# Substitutions in a minibinder against a DUF2190 family protein

The target was a DUF2190 family protein.

Target sequence: MAKKAHDDVIDGALIVVRSNCTRMTACVGEPTTYAEANTGGAKCLAVATMVAGDFTLSAGDVSGRKIRVGAKSGVSITATGSVDHIALLDVTNARLLYVTTCGSQVLTSGNSMSFAAWDIEIASPV

Starting binder sequence: SINVYEVIEGDDPEIAAALRRTRASSPKEVEDIAREAIVRILRRRGERPQMIVLKQEGDDVTLTWAYLDRRGRPRRETMRLRRLGSQ

Predicted starting complex, target first:
């Protein structure tokens, strides 16, 4: 391997998520701001509370490092829309920390949902 | 009290069998039982669950789950259960 980043360097980015993420939200469309992804925002369909214990830091599948975002069940759907993105939020600092995609499906207000676990992975430099 | 839920619609026979005559005291418990079964079965098939939605309409509970198949292609399936009554 011609290039190297120490695990602590890679983990520094992932730890920002674990240390600061307080919400995970189901979104209709890609949120580009904290406000639109958060409770009451135009794109927010459901909100799960997140704590540091929901995140597990480990070696990446091939190289580098990853953090697992744990599953969340019993999440109330508060607005109707077709979810296709998931956002991680830092409420304390009003930051949109991370956005990923998911398979599209209709969420209807008043129903409930579960997030399956998923990973954020940062590969070693190549 | 405990209610019995029967599968009345669904194309996945293994998931339908796992959820046949589901005993649950609340929609939350139905969701928990269904999530466990769906995640277990999909993962055994090498598929990746993403999200499970439960919709309650009167005596009916509709489960919809999004997942990636073994080739990473997005899939979505639906199953409907009907509450038969208290036991």
């Amino acid at each position: 391997m011609a290039k190297k980043a120490h695990d602590d360097v890679i983990d520094g980015a992932l730890i920002v998520v674990r240390s600061n993420c307080t919400r995970m939200t189901a979104c209709v469309g890609e949120p580009t701001t904290y406000a639109e992804a958060n409770t009451g925002g135009a794109k927010c369909l459901a909100v799960a509370t997140m704590v540091a214990g929901d995140f597990t830091l480990s070696a990446g599948d091939v190289s580098g490092r990853k953090i697992r975002v744990g599953a969340k069940s019993g999440v109330s759907i508060t607005a109707t829309g077709s979810v296709d993105h998931i956002a991680l939020l830092d409420v304390t600092n009003a930051r949109l920390l991370y956005v990923t995609t998911c398979g599209s499906q209709v969420l209807t207000s008043g129903n409930s949902m579960s997030f399956a676990a998923w990973d954020i992975e940062i590969a070693s430099p190549v | 009290s405990i209610n019995v839920y029967e599968v009345i619609e669904g194309d996945d026979p293994e998931i339908a069998a796992a959820l046949r005559r589901t005993r649950a005291s609340s929609p939350k418990e139905v969701e928990d039982i269904a999530r466990e079964a769906i995640v277990r079965i999909l993962r055994r098939r090498g598929e990746r669950p993403q999200m499970i939605v439960l919709k309650q309409e009167g005596d009916d509970v509709t489960l919809t789950w999004a997942y990636l198949d073994r080739r990473g292609r997005p899939r979505r399936e639906t199953m409907r259960l009907r509450r038969l009554g208290s036991q």

All structures and outcomes here were computed, and none was measured.

## Trial 1: lysine 55 to aspartate

For lysine 55 to aspartate, predicted binding was essentially unchanged from the starting design. Lys55, on the binder's strand 3, rested against the target's Asn111. Aspartate kept that contact and added a hydrogen bond to the same residue, but the new bond and reversed charge brought no net benefit, so Lys55 stayed.

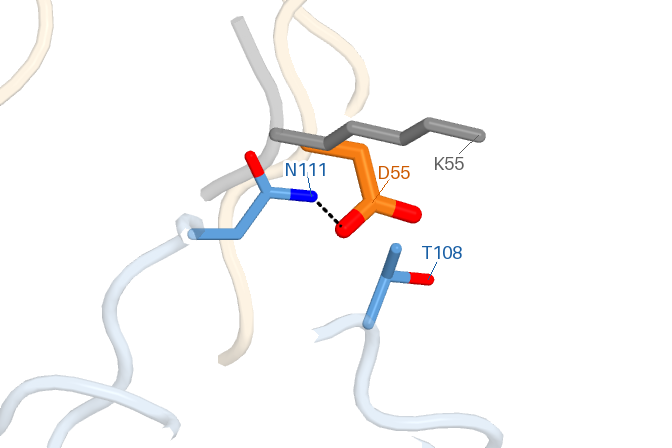
Lysine 55 to aspartate, with the old side chain in gray, the new one in orange, and target residues Thr108 and Asn111 in blue. The close-ups each come from a single predicted structure, whose polar contacts are dashed; the discussion ignores those that don't recur across predictions.

## Trial 2: methionine 51 to phenylalanine

Changing methionine 51 to phenylalanine gave a far weaker predicted binder. From strand 3, Met51 reached a hydrophobic patch formed by the target's Val83, Ile86, Met113 and Phe115. With phenylalanine, the binder could not be placed reliably, so there were no new contacts to interpret. A rigid ring may not have fitted where a flexible chain did. Met51 was kept.

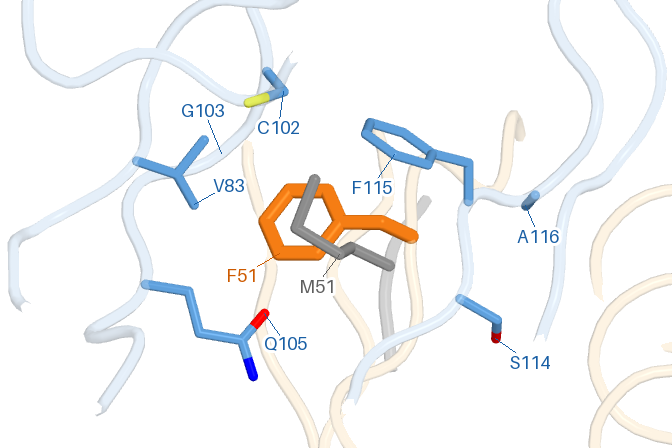
Methionine 51 to phenylalanine, with target residues including Val83, Gln105 and Phe115.

## Trial 3: glutamine 50 to leucine

In the modelled complex, the glutamine 50 to leucine variant bound far less favorably than the start. Gln50, also on strand 3, touched the target's Cys102, hydrogen-bonded to the backbone of its Gly103, and paired main chain to main chain with its Ala116. The variant yielded no trustworthy binding arrangement and was dropped. Leucine's side chain cannot form hydrogen bonds, which plausibly contributed.

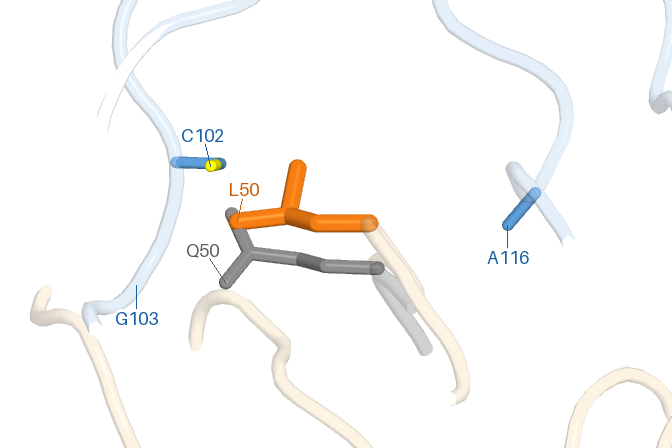
Glutamine 50 to leucine, with target residues Cys102, Gly103 and Ala116.

## Trial 4: isoleucine 52 to threonine

For isoleucine 52 to threonine, the prediction was about level with the start. This strand 3 position met the target's Ser114 through a hydrogen bond between backbones, which threonine preserved. Such a bond needs no particular side chain, probably explaining why a polar one was tolerated. Ile52 remained.

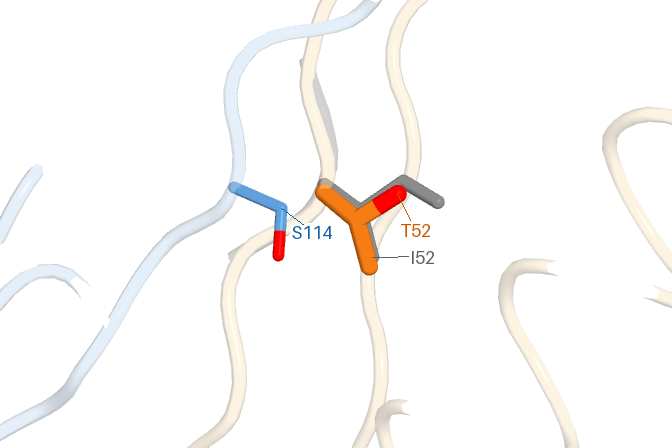
Isoleucine 52 to threonine, with the target's Ser114.

## Trial 5: isoleucine 52 to serine

Switching isoleucine 52 to serine left an about equally good predicted binder. The main-chain bond to the target's Ser114 survived, and binder Thr64 gained a backbone hydrogen bond to the target's Gln105. Even a small, unbranched side chain was accommodated, but it offered no advantage and was not adopted.

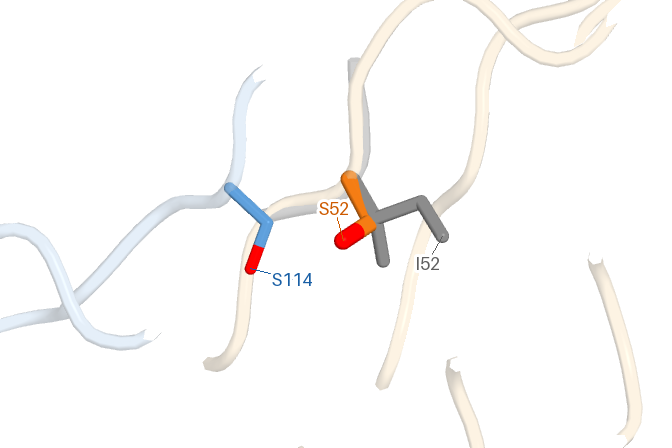
Isoleucine 52 to serine, with the target's Ser114.

## Trial 6: leucine 54 to methionine

In the computed complex, the leucine 54 to methionine variant bound more favorably than the start. Both residues made the same backbone hydrogen bond from strand 3 to the target's Ser112, so the contacts in this comparison did not explain the gain. The Met54 variant became the best design so far.

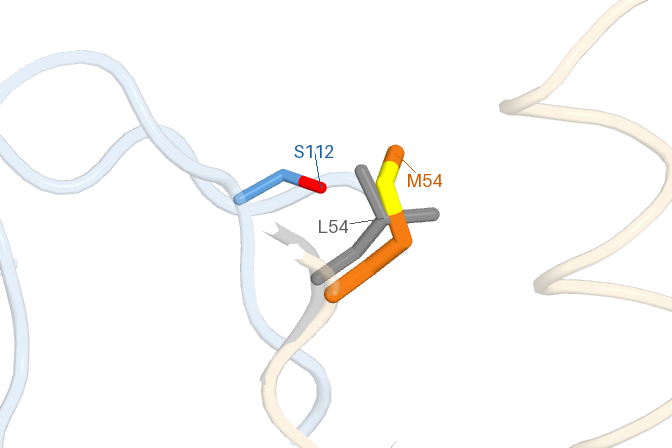
Leucine 54 to methionine, with the target's Ser112.

## Trial 7: aspartate 32 to asparagine

With aspartate 32 to asparagine, predicted binding stayed close to that of the best design so far. On the binder's helix 2, either residue only grazed the target's Ser73. Removing a charge probably mattered little at so marginal a contact, and Asp32 was retained.

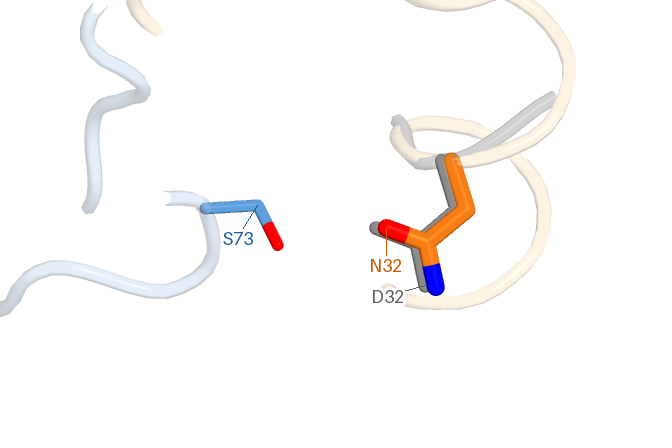
Aspartate 32 to asparagine, with the target's Ser73.

## Trial 8: lysine 55 to glutamine

Changing lysine 55 to glutamine produced a design expected to bind about as well as the best so far. Glutamine lay against the target's Asn111, as lysine had. Positive, negative and neutral side chains had now fared alike, suggesting that this contact was indifferent to charge. Lys55 stayed.

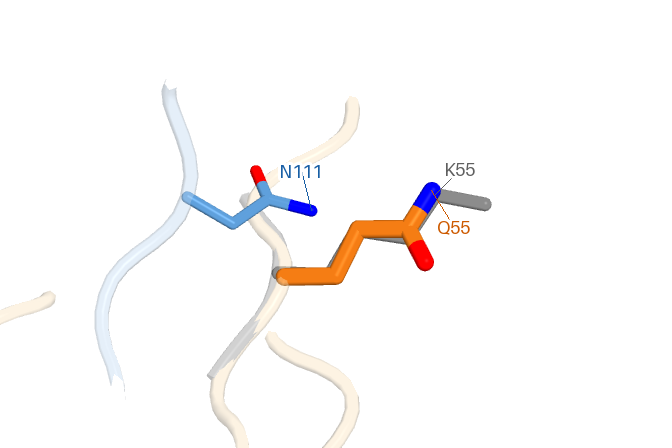
Lysine 55 to glutamine, with the target's Asn111.

## Trial 9: arginine 35 to phenylalanine

As modelled, the arginine 35 to phenylalanine variant bound far more favorably than the best design so far. Arg35, on helix 2, had contacted only the target's Ser73. Phenylalanine kept that contact and also reached the target's Ala71, Ser114, Phe115 and Ala116, while binder Glu31 settled against target Ser112.

The ring probably succeeded by covering a partly nonpolar surface that suited a charged arginine poorly. Phe35 was carried forward alongside Met54.

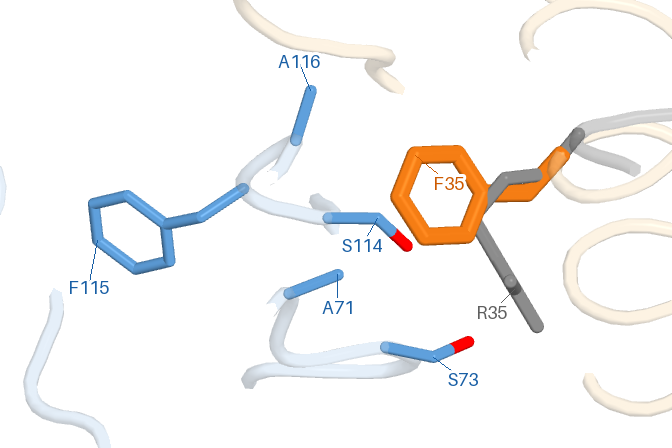
Arginine 35 to phenylalanine, with target residues Ala71, Ser73, Ser114, Phe115 and Ala116.

## Trial 10: glutamine 50 to methionine

For glutamine 50 to methionine, predicted binding weakened relative to the best design so far. Methionine still touched the target's Cys102 and kept the backbone pairing with its Ala116, but the hydrogen bond to its Gly103 disappeared. A new backbone bond from binder Thr64 to target Gln105 did not compensate. This pointed to the amide as a useful part of Gln50, which was kept.

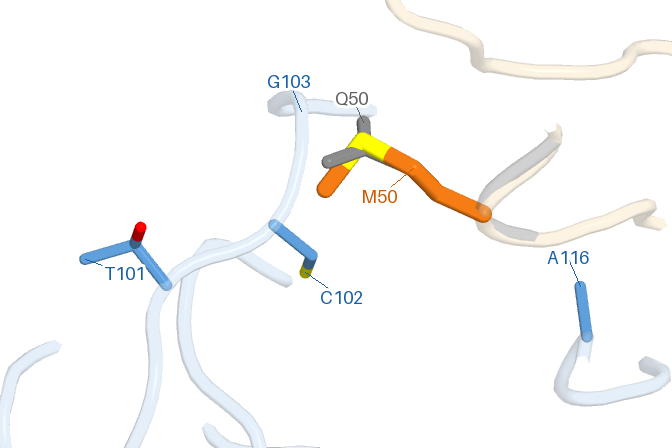
Glutamine 50 to methionine, with target residues Thr101, Cys102, Gly103 and Ala116.

## Trial 11: threonine 64 to tyrosine

Switching threonine 64 to tyrosine made a weaker predicted binder. Thr64, on strand 4, had just brushed the target's Gln105. In the variant, the binder's Tyr64 and Ala66 both made backbone hydrogen bonds to that residue. These added contacts did not account for the decline, though the bulky ring may have been hard to accommodate. Thr64 stayed.

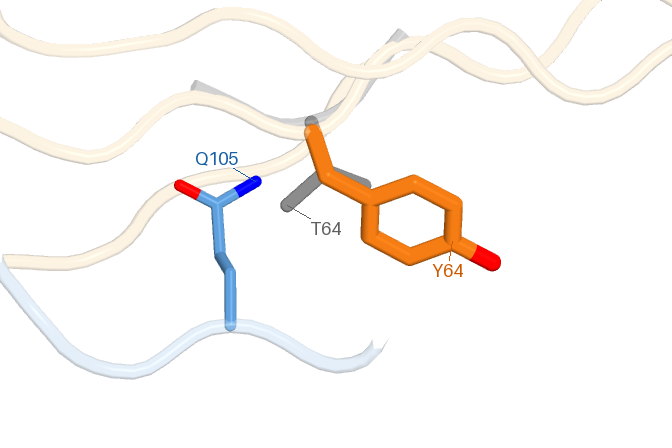
Threonine 64 to tyrosine, with the target's Gln105.

## Trial 12: methionine 51 to glutamine

In the modelled complex, the methionine 51 to glutamine variant bound about as favorably as the best design so far. On the target, glutamine gave up Val83, Ile86 and Phe115, kept Met113, touched Cys102, and hydrogen-bonded to Gln105 and the Gly103 backbone. Binder Thr64 also gained a backbone bond to target Gln105.

Polar contacts apparently offset the lost hydrophobic ones. Taken with the phenylalanine result, this suggested that a slender, flexible shape mattered more here than hydrophobicity alone. Met51 remained.

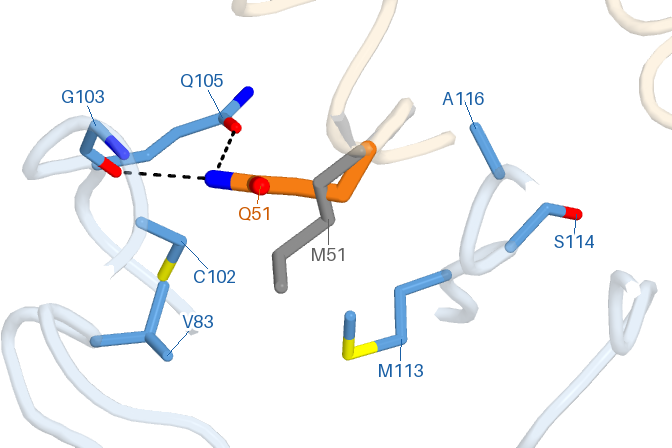
Methionine 51 to glutamine, with target residues including Val83, Cys102, Gly103, Gln105 and Met113.

## Trial 13: methionine 54 to alanine

For methionine 54 to alanine, the prediction was weaker binding. In the best design so far, Met54 both bonded to the backbone of the target's Ser112 and leaned against that residue. Alanine kept only the hydrogen bond, presumably because a methyl group was too short to supply the packing. Met54 was retained.

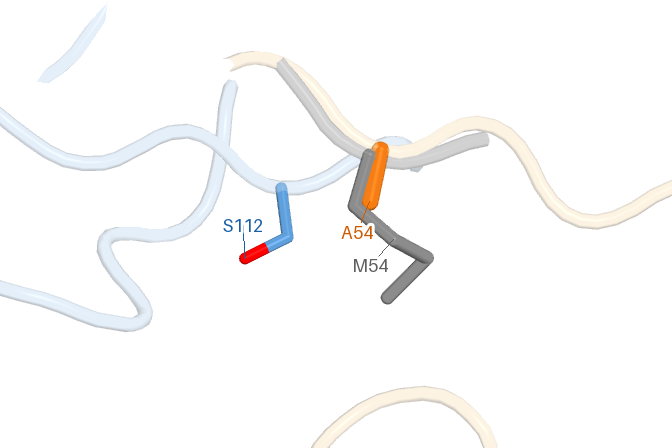
Methionine 54 to alanine, with the target's Ser112.

## Trial 14: glutamine 50 to leucine, with Phe35 and Met54 present

Changing glutamine 50 to leucine in this background gave a weaker predicted binder, though the drop was smaller than in trial 3. This time the complex could be interpreted: leucine held the backbone pairing with the target's Ala116 but lost both the contact with its Cys102 and the bond to its Gly103. Binder Thr64 gained a backbone bond to target Gln105. The improvements elsewhere may have cushioned the loss, but Gln50 stayed.

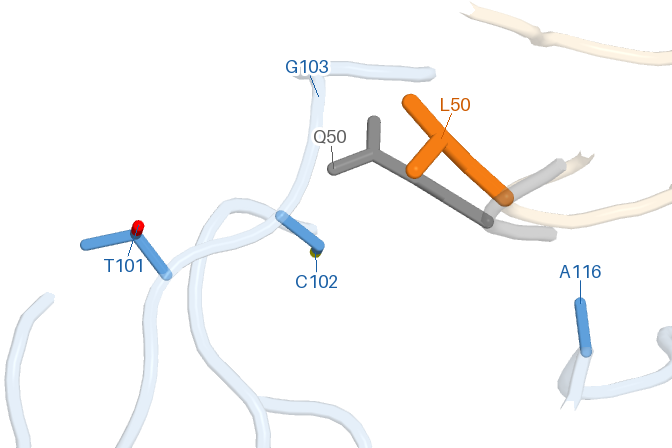
Glutamine 50 to leucine, with target residues Thr101, Cys102, Gly103 and Ala116.

## Trial 15: glutamate 31 to tyrosine

In the computed complex, the glutamate 31 to tyrosine variant bound far less favorably than the best design so far. From helix 2, Glu31 hydrogen-bonded to the target's Ser112 and Ser114 and nestled against its Ser112 and Met113. Tyrosine still engaged Met113 and Ser114 but lost Ser112 entirely. A forked carboxylate seemed able to bridge the two serines in a way a bulky phenol could not. Glu31 was kept.

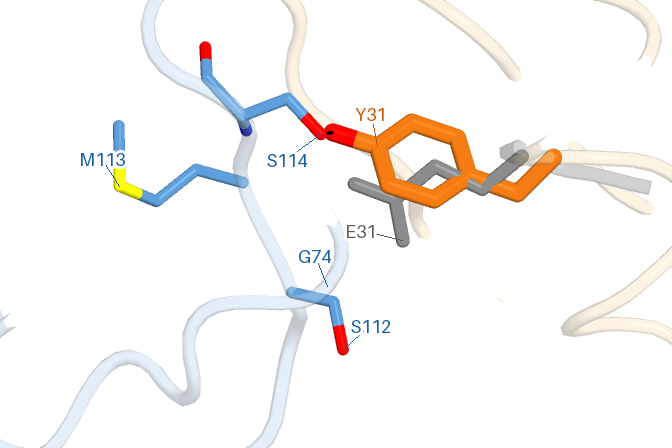
Glutamate 31 to tyrosine, with target residues Gly74, Ser112, Met113 and Ser114.

## Trial 16: glutamine 50 to histidine

With glutamine 50 to histidine, predicted binding was essentially unchanged. Histidine reproduced glutamine's contacts with the target's Cys102 and Ala116, along with the hydrogen bond to its Gly103 backbone. Methionine and leucine had lacked that bond and fared worse, which strengthened the case for its importance. With nothing gained, Gln50 remained.

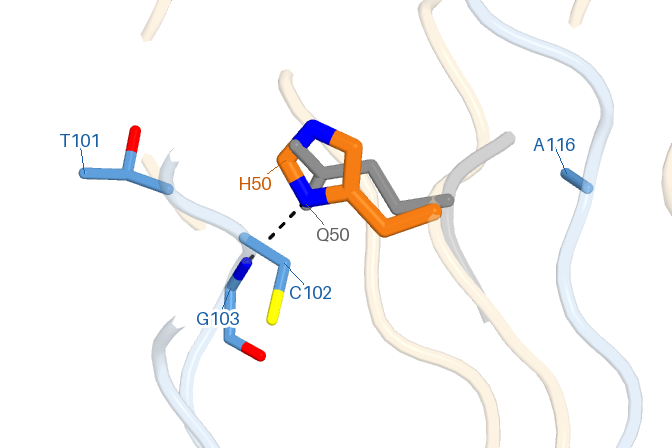
Glutamine 50 to histidine, with target residues Thr101, Cys102, Gly103 and Ala116.

## Trial 17: phenylalanine 35 to tryptophan

Switching phenylalanine 35 to tryptophan left a far weaker predicted binder. Tryptophan still met the target's Ser114 and Ala116 but lost its Ala71, Ser73 and Phe115. The larger ring system probably could not lie in the same orientation, so aromatic character alone was not enough. Phe35 stayed.

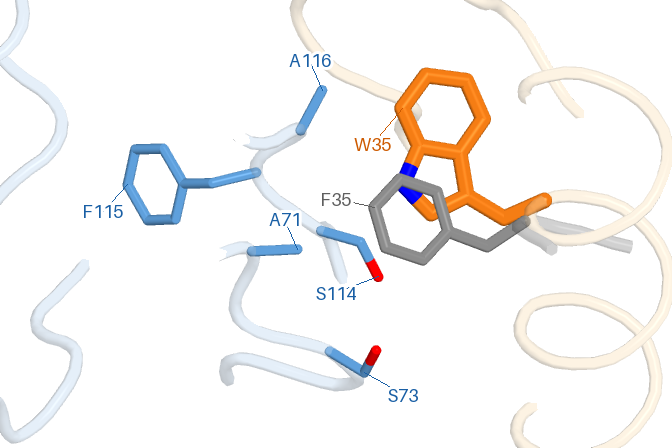
Phenylalanine 35 to tryptophan, with target residues Ala71, Ser73, Ser114, Phe115 and Ala116.

## Trial 18: isoleucine 52 to valine

As modelled, the isoleucine 52 to valine variant bound more favorably than the best design so far. The main-chain bond to the target's Ser114 persisted, and binder Gln56 gained a backbone hydrogen bond to the target's Asn111. A compact, nonpolar, strand-favoring residue may have let strand 3 settle better, although valine's own contacts did not show why it outdid isoleucine when threonine and serine had not. Val52 was adopted.

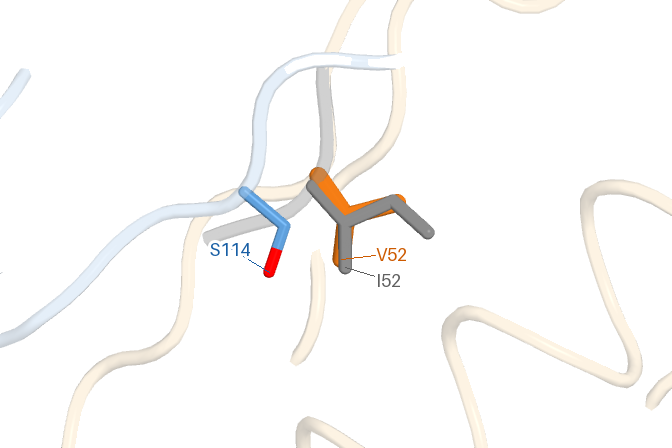
Isoleucine 52 to valine, with the target's Ser114.

## The final design

The best design overall combined arginine 35 to phenylalanine, isoleucine 52 to valine and leucine 54 to methionine. It was predicted to bind far better than the start, with a confidently modelled interface.

Final binder sequence: SINVYEVIEGDDPEIAAALRRTRASSPKEVEDIAFEAIVRILRRRGERPQMVVMKQEGDDVTLTWAYLDRRGRPRRETMRLRRLGSQ

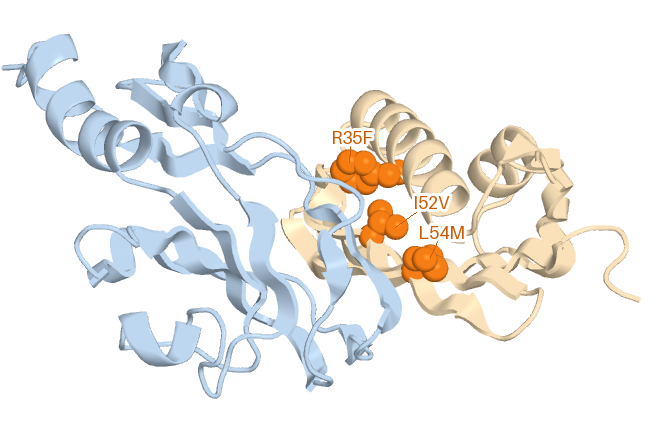
The whole final complex, with the target in pale blue, the binder in pale orange, and the side chains that differ from the start as orange spheres.

## What this target wants from a binder

The predictions favored a binder strand paired with the target's backbone, joining binder positions 50, 52 and 54 to target Ala116, Ser114 and Ser112. Position 50 did best with glutamine or histidine, which could also hydrogen-bond to target Gly103. Position 51 suited a flexible, unbranched methionine or glutamine. Valine led at the otherwise tolerant position 52, and methionine led at 54.

On helix 2, the models favored phenylalanine at 35 to cover the target surface around Ala71, Phe115 and Ala116, and glutamate at 31 to bridge the target's Ser112 and Ser114. Other final contacts went untested, including binder Lys28 with target Ser76, binder Val53 with target Gln105 and Leu107, and binder Arg76 with target Ser104 and Gln105.

The predictions argued against larger aromatic replacements in the binder (tyrosine at 31 or 64, tryptophan at 35, phenylalanine at 51), nonpolar residues at 50, and trimming 54 to alanine. Changing the charge at 32 or 55 made little difference to predicted binding.